The target was the KH-like domain of the GTPase Der from Thermoanaerobacter pseudethanolicus: KRITTGLLNNVLNEAMLMFPPPADKGKPLKVYYTSQVGIKPPSFVVFVNEPELMHFSYLRFIENTLRQNFGFEGVPVVISTRKRG

The starting binder was a nanobody (VHH) of 121 residues: QVQLQESGGGLVQPGGSLRLSCAASGFTVSNYIMSWVRQAPGEGREWVSVIGEIVRLFYYVDSVKGRFTIARDNVKNTLYLLMDSLKSDDTAVYYCAKGVNVGGKLEYDYWGQGTQVTVSS

In silico complex, binder last:
Amino acid sequence: KRITTGLLNNVLNEAMLMFPPPADKGKPLKVYYTSQVGIKPPSFVVFVNEPELMHFSYLRFIENTLRQNFGFEGVPVVISTRKRG
Amino acid sequence: QVQLQESGGGLVQPGGSLRLSCAASGFTVSNYIMSWVRQAPGEGREWVSVIGEIVRLFYYVDSVKGRFTIARDNVKNTLYLLMDSLKSDDTAVYYCAKGVNVGGKLEYDYWGQGTQVTVSS
């Protein structure tokens, strides 16, 4: 199942507005956008300012949001974090 | 013009229930993140509950989990807070607030006048 980039980012942006990433020491995580890069399994790349600022629990929150909103319950979902730029 | 009008507050005994309503005009409630915020005398604002627009995602402050339910009725363009098992600590003015994304941060641009909830024996 392929999700349009617009819909994907609308959903994730709202989820992150409601539950912002935890602040790390002096530098907040910034999430620029997410792309789907695979279908079997559904695979996503989250583009950020600093990948080491992405806490494991927040990555799991993003994963669960994708499952709940795009029908991936019970499906392995692969998420990686990449520095933009 | 955007307006939010809360109602349904009152005096109840501990263990009682109330349903707060927030009637909205000038915008469609289901198109925005919406929240209930409360403020007790001499205290700061506390975000009680938040309901998402697109994402089926709900926030509740820990002290109200399992007791309060946020909901909306798109036909009536109205946001609700269903409050059960009320405690004296729930005494506050309850405000309805409209969410907006400002530079990637959730802010609230419109607020109602508030409705008083008093839980007292």
């Amino acid at each position: 199942k392929r999700i349009t980039t617009g819909l994907l980012n609308n959903v994730l942006n709202e989820a992150m507005l409601m539950f912002p990433p935890p602040a790390d020491k002096g530098k907040p995580l910034k999430v620029y956008y997410t792309s789907q890069v695979g279908i079997k399994p559904p695979s996503f790349v989250v583009f950020v300012n600093e990948p080491e600022l992405m806490h494991f629990s927040y990555l799991r929150f993003i994963e669960n949001t994708l499952r709940q909103n795009f029908g991936f319950e019970g499906v392995p979902v692969v998420i990686s974090t990449r520095k933009r730029g | 013009q955007v307006q939010l009008q809360e109602s349904g507050g009152g005096l109840v005994q501990p263990g009682g229930s109330l349903r707060l309503s927030c009637a909205a005009s000038g915008f469609t409630v289901s198109n925005y993140i919406m929240s209930w915020v409360r403020q007790a005398p001499g205290e700061g604002r506390e975000w009680v509950s938040v309901i998402g627009e697109i994402v089926r995602l709900f926030y509740y402050v820990d002290s109200v989990k399992g007791r309060f339910t946020i909901a909306r009725d798109n036909v009536k363009n109205t946001l609700y807070l269903l409050m059960d098992s009320l405690k004296s600590d729930d005494t506050a003015v309850y405000y309805c607030a409209k969410g907006v994304n400002v530079g990637g941060k959730l802010e609230y641009d419109y607020w109602g006048q508030g409705t008083q909830v008093t839980v007292s024996s």

The site was mostly helical. It comprised hydrophobic target residues (Val11, Ala15, Leu17, Met18, Phe61 and, in a loop, Phe19) and polar ones (Asn10, Glu14, Gln68 and Asn69). The starting nanobody met it mainly through CDR2, with further contacts from CDR1 and CDR3. Residues are numbered sequentially along each chain, without an antibody numbering scheme.

Nothing was measured in the laboratory: the structures were computed, and each effect was judged from a model's assessment of the interface. Each trial was built on, and compared with, the best design up to that point, called the working design.

Trial 1 changed Arg56 to Trp and Leu57 to Trp in CDR2, and Asn101 to Phe in CDR3, for a large predicted loss. Leu57 had rested against the target's Ala15, Met18, Phe19 and Phe61, Asn101 had lain on its Leu17, and Arg56 had only grazed its Gln68 and Asn69. The variant could not be placed with confidence. The aromatic rings may have been too bulky for the site, but no single change could be blamed.

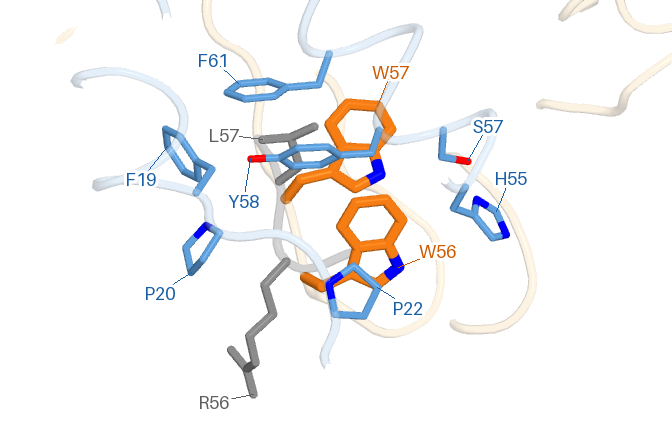
Leu57 to Trp and Arg56 to Trp near target Phe19, Tyr58 and Phe61, with the previous binder overlaid on the new pose, old side chains in gray, new ones in orange and target residues in blue. These views use one predicted model apiece and draw its polar contacts as dashes; the discussion ignores those that don't recur across predictions.

In trial 2, Leu106 to Ile in CDR3 came out behind the working design. The leucine had packed against target Leu17, whereas the isoleucine variant had no reliable pose. The two side chains are alike in size and hydrophobicity, so shape probably mattered: isoleucine branches closer to the backbone and may not present the same surface.

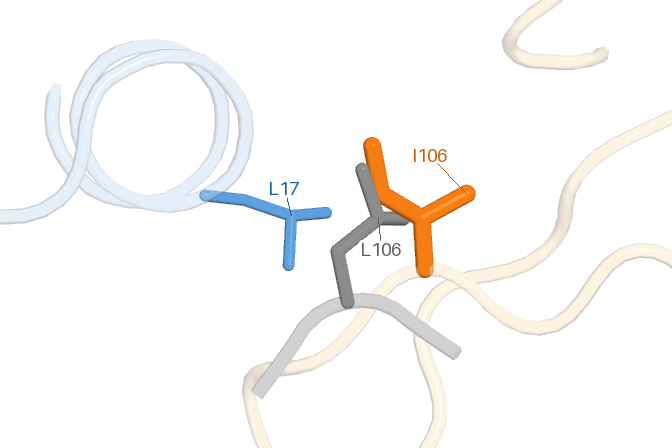
Leu106 to Ile, shown with target Leu17.

Trial 3, Ile33 to His in CDR1, was expected to hurt. Ile33 had sat against Glu14, Leu17 and Met18 of the target, and after the change the binder's position was uncertain. A flat, polar imidazole was plausibly a poorer partner than an aliphatic side chain for this largely nonpolar patch.

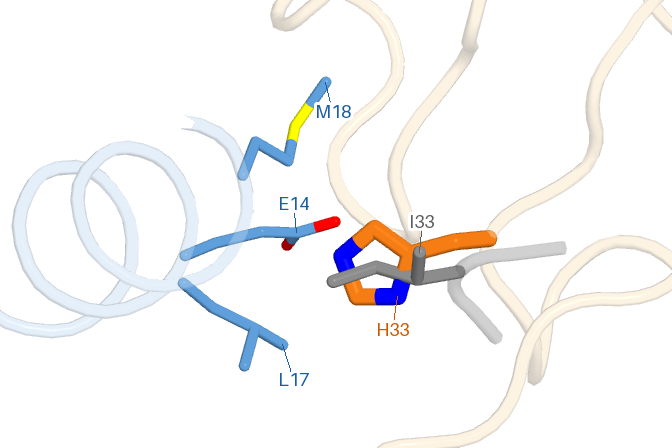
Ile33 to His, shown with target Glu14, Leu17 and Met18.

Trial 4 combined Val55 to Arg in CDR2 with Asn101 to Leu and Gly104 to Tyr in CDR3, and came out far behind in the prediction. Val55 had contacted target Val11, Glu14 and Ala15 and made a backbone hydrogen bond to Glu14. Asn101 had met target Leu17, which Gly104 only brushed. No dependable pose remained. A long, charged arginine may have fitted poorly against the helix, although either CDR3 change could also have contributed.

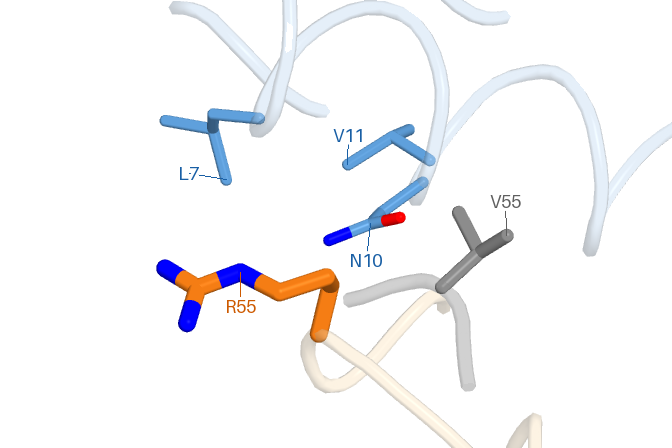
Val55 to Arg near target Leu7, Asn10 and Val11, with the previous binder overlaid on the new pose.

In trial 5, Phe58 to Leu in CDR2 left the prediction essentially unchanged. The phenylalanine had made only glancing contact with target Met18 and Phe19, and the leucine just reached Phe19. The ring therefore seemed to contribute little. The change was not kept, and the starting sequence remained the working design.

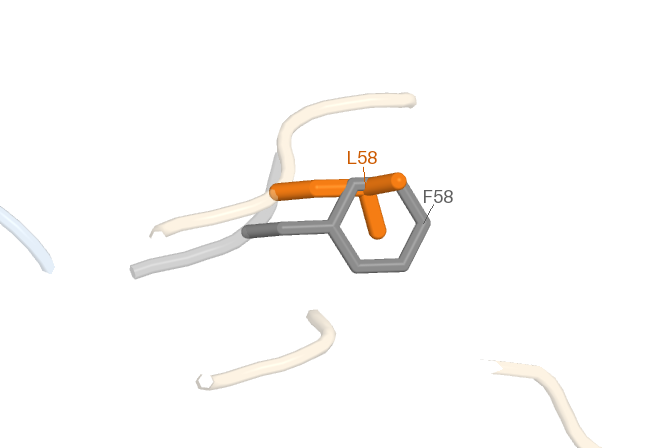
Phe58 to Leu, with no target residue near enough to be drawn.

Trial 6 changed Ile54 to Tyr in CDR2 and gave a predicted gain. Like the isoleucine, the tyrosine lay against target Asn10, Val11 and Glu14 and had a backbone hydrogen bond to Glu14. Elsewhere, binder Leu57 lost its packing on target Ala15, Met18 and Phe19. The contacts thus did not explain the gain. Tyr54 was carried into the working design.

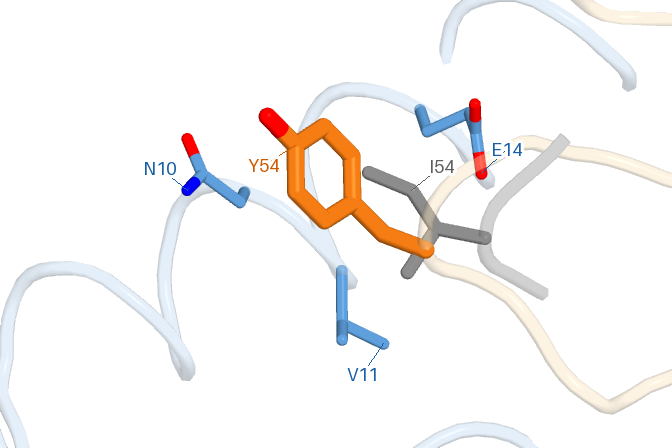
Ile54 to Tyr, shown with target Asn10, Val11 and Glu14.

Trial 7 made three changes in CDR2, Gly52 to Ala, Val55 to Ala and Arg56 to Ile, which together came out ahead. Ala52 packed against target Glu14 and Met18, which the glycine had scarcely reached. Ala55 gave up the valine's packing but retained the backbone hydrogen bond to Glu14. Arg56 by then had a backbone hydrogen bond to target Asn69, and Ile56 kept it while adding packing against Gln68 and Asn69. Binder Leu57 also regained target Ala15, Met18 and Phe19, while Tyr54 lost target Val11. Redistributing bulk along the loop may have let it settle more snugly, but the contribution of each change was not isolated. All three were carried forward.

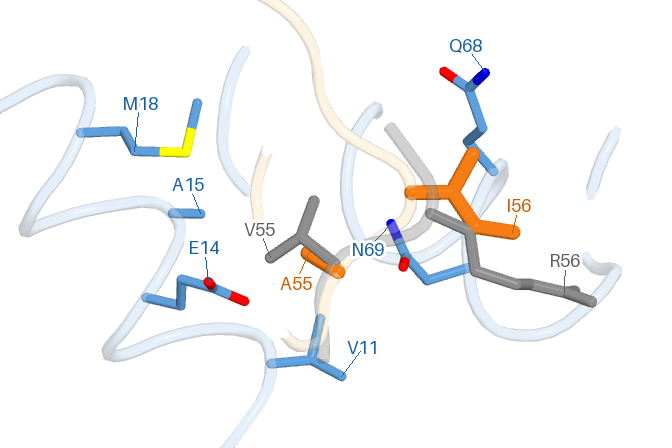
Val55 to Ala and Arg56 to Ile, shown with target Val11, Glu14, Ala15, Met18, Gln68 and Asn69.

Trial 8, Ile56 to Tyr in CDR2, brought a predicted loss. The backbone hydrogen bond to target Asn69 survived, but the packing against Gln68 and Asn69 did not. Arginine had also lacked that packing, which suggested that a compact, branched side chain fitted against these residues better than a longer one. Even polar residues offer methylene groups for such contact.

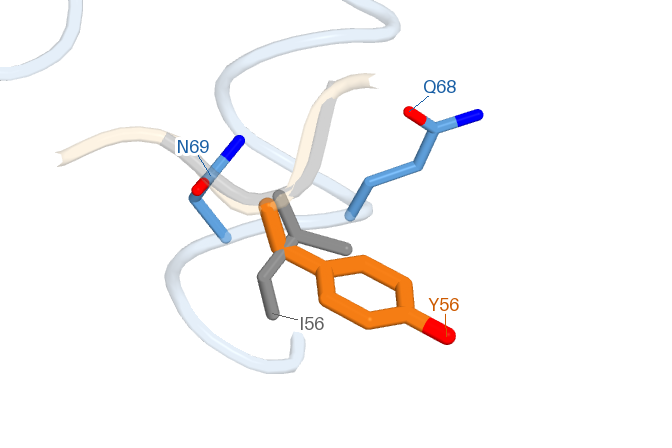
Ile56 to Tyr, shown with target Gln68 and Asn69.

In trial 9, Ala55 to Gly in CDR2 was expected to hurt considerably. The alanine's only notable contact had been the backbone hydrogen bond to target Glu14, yet the glycine variant could not be positioned reliably. Lost packing was therefore an unlikely explanation. Glycine allows much more backbone freedom and may have loosened the stretch of loop that bonded to Glu14.

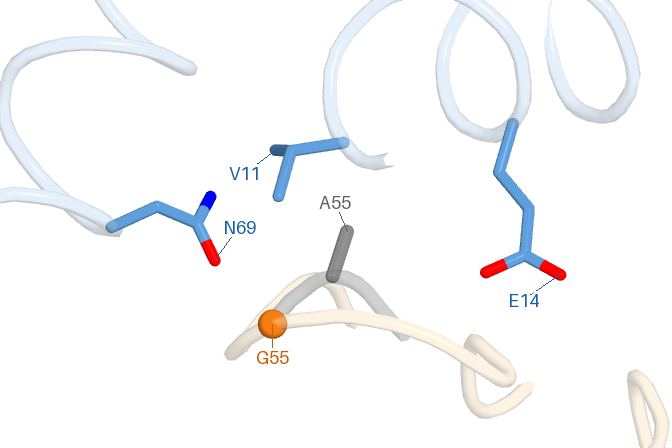
Ala55 to Gly, shown with target Val11, Glu14 and Asn69.

Trial 10 joined Tyr54 to His in CDR2 with Lys105 to Leu and Leu106 to Ser in CDR3, and the result was a large predicted loss. Tyr54 had lain against target Asn10 and Glu14, and Leu106 against target Leu17, with which Lys105 had only marginal contact. The new pose was too uncertain to interpret. A small, polar serine at position 106 could have cost a hydrophobic contact, but its effect could not be separated from the others.

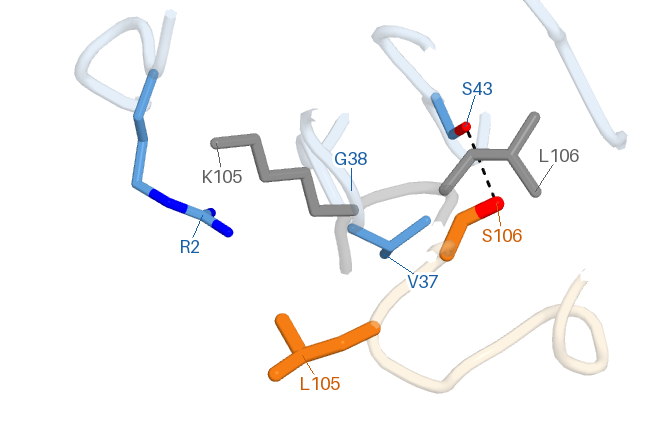
Leu106 to Ser and Lys105 to Leu near target Arg2, Val37, Gly38 and Ser43, with the previous binder overlaid on the new pose.

Trial 11 changed Tyr54 to Ile, restoring the starting residue in CDR2, and was expected to help. The isoleucine kept the packing on target Asn10 and Glu14 and the backbone hydrogen bond to Glu14. It also reached target Val11, which the tyrosine had lost in trial 7, and this hydrophobic contact may account for the gain. Because the opposite change had come out ahead in trial 6, the preference at position 54 appeared to depend on the neighboring residues. Ile54 entered the working design.

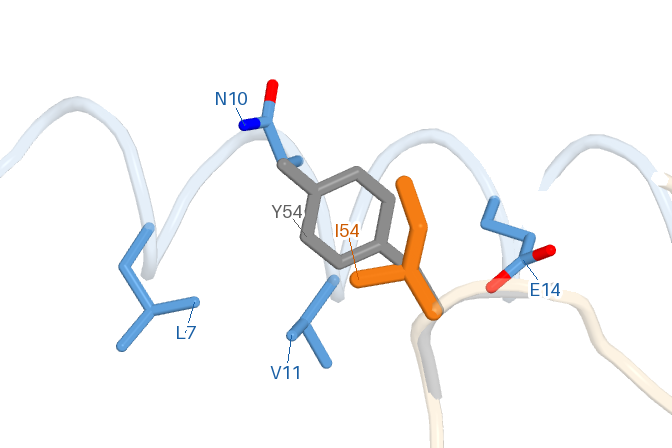
Tyr54 to Ile, shown with target Leu7, Asn10, Val11 and Glu14.

In trial 12, Ile33 to Asp in CDR1 came out far behind. In the working design Ile33 had packed against target Glu14 and Met18, and with aspartate no trustworthy pose was found. A carboxylate here would be expected to repel Glu14 and to offer Met18 little nonpolar surface. Together with the histidine of trial 3, this pointed to a need for a hydrophobic side chain.

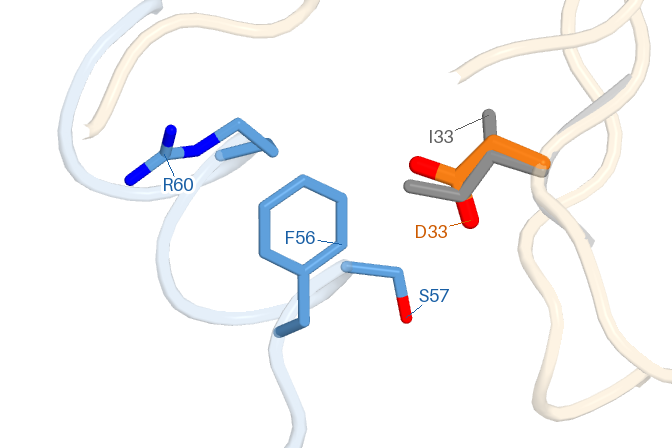
Ile33 to Asp near target Phe56, Ser57 and Arg60, with the previous binder overlaid on the new pose.

Trial 13 changed Phe58 to Glu and Tyr59 to Arg in CDR2, and Gly104 to Ala in CDR3. The predicted loss was large. Of the three original residues, only Tyr59 had made substantial contact, against target Phe19, and the variant's placement was unreliable. Losing that aromatic pairing was a plausible cause, though the new charge at position 58 or reduced flexibility at position 104 could not be excluded.

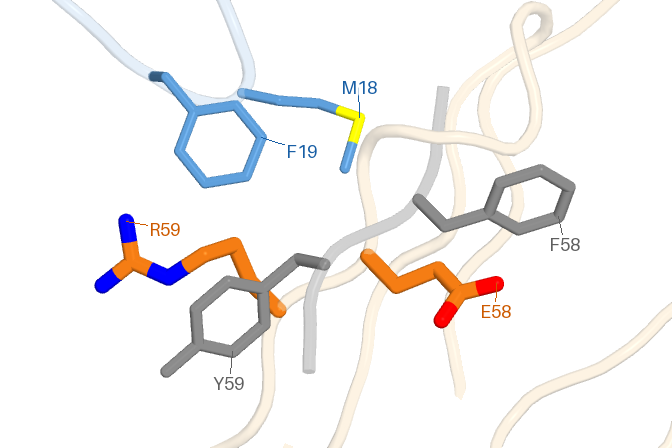
Tyr59 to Arg and Phe58 to Glu, shown with target Met18 and Phe19.

Trial 14, Asn101 to Asp in CDR3, was expected to hurt severely. The asparagine had rested on target Leu17, and the aspartate variant lacked a convincing pose. These side chains are nearly identical in shape, so the loss probably reflected the cost of placing a charge against a leucine, or the removal of the amide's hydrogen bond donor.

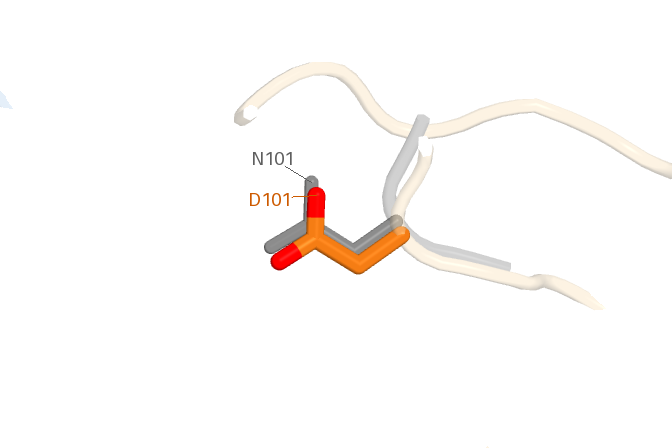
Asn101 to Asp, with the previous binder overlaid on the new pose and no target residue near enough to be drawn.

In trial 15, Leu106 to Phe in CDR3 fell far behind in the prediction. By this stage the leucine contacted both Leu17 and Met18 of the target, and with phenylalanine the binder could not be confidently placed. Since isoleucine had also come out behind, hydrophobicity alone seemed insufficient, and the rigid ring may have been too large for the space.

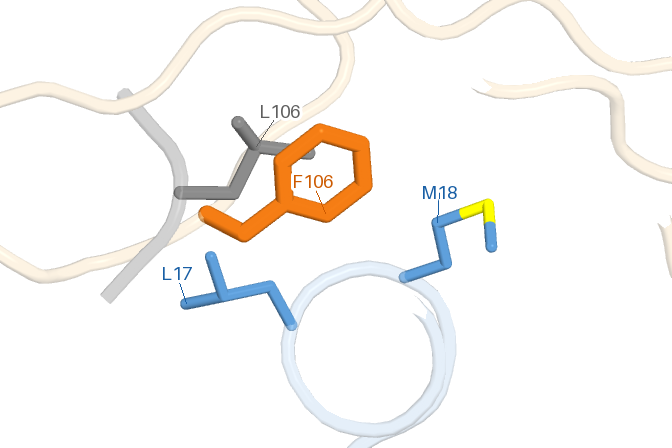
Leu106 to Phe, shown with target Leu17 and Met18.

Trial 16 changed Ala52 to Trp and Ile56 to Thr in CDR2, and Lys105 to Leu in CDR3, giving a large predicted loss. Ala52 had fitted against target Glu14 and Met18 and Ile56 against target Gln68 and Asn69, while Lys105 had only skimmed target Leu17. The resulting pose was uncertain. Tryptophan may have overfilled a space that suited a methyl group, but none of these changes was tested alone.

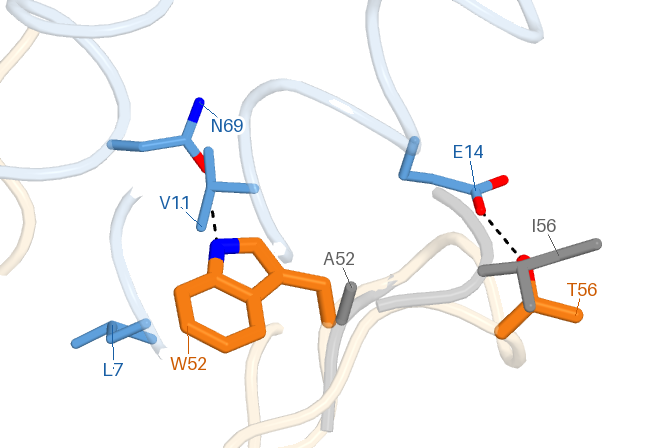
Ala52 to Trp and Ile56 to Thr near target Leu7, Val11, Glu14 and Asn69, with the previous binder overlaid on the new pose.

The best design overall was the working design from trial 11: QVQLQESGGGLVQPGGSLRLSCAASGFTVSNYIMSWVRQAPGEGREWVSVIAEIAILFYYVDSVKGRFTIARDNVKNTLYLLMDSLKSDDTAVYYCAKGVNVGGKLEYDYWGQGTQVTVSS

It differed from the start by Gly52 to Ala, Val55 to Ala and Arg56 to Ile. It came out far ahead of the starting design in the prediction, and its interface was modelled with moderate confidence.

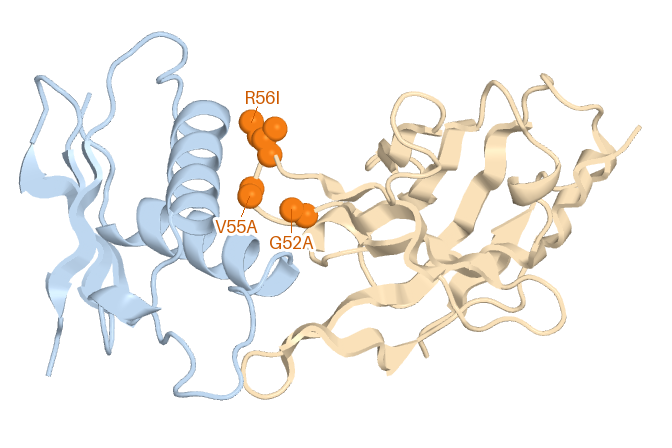
The whole final complex, with the target in pale blue, the binder in pale orange and the side chains that differ from the start as orange spheres.

Taken together, the predictions favored a binder whose CDR2 carried most of the interface, with backbone hydrogen bonds from positions 53 to 55 to target Glu14 and from position 56 to target Asn69. The favored loop combined small alanines at 52 and 55 with a compact isoleucine at 56, and in that setting isoleucine at 54 reached target Val11. Binder Leu57 covered the target's Ala15, Met18, Phe19 and Phe61, supported by binder Val50 on Met18 and Tyr59 on Phe19, although none of these three was varied alone. Binder Glu53 remained close to the like-charged target Glu14, and no replacement was tested. Outside CDR2, the predictions favored aliphatic Ile33 against target Glu14 and Met18, neutral Asn101 against Leu17, and the particular shape of Leu106 against Leu17 and Met18. Peripheral position 58 tolerated leucine.

The predictions argued against polar or acidic residues at binder position 33, a negative charge at 101, glycine at 55, tyrosine at 56, and isoleucine or phenylalanine at 106. Bulky or charged replacements at 52, 55, 57 and 59 were also disfavored, on the weaker evidence of combined changes.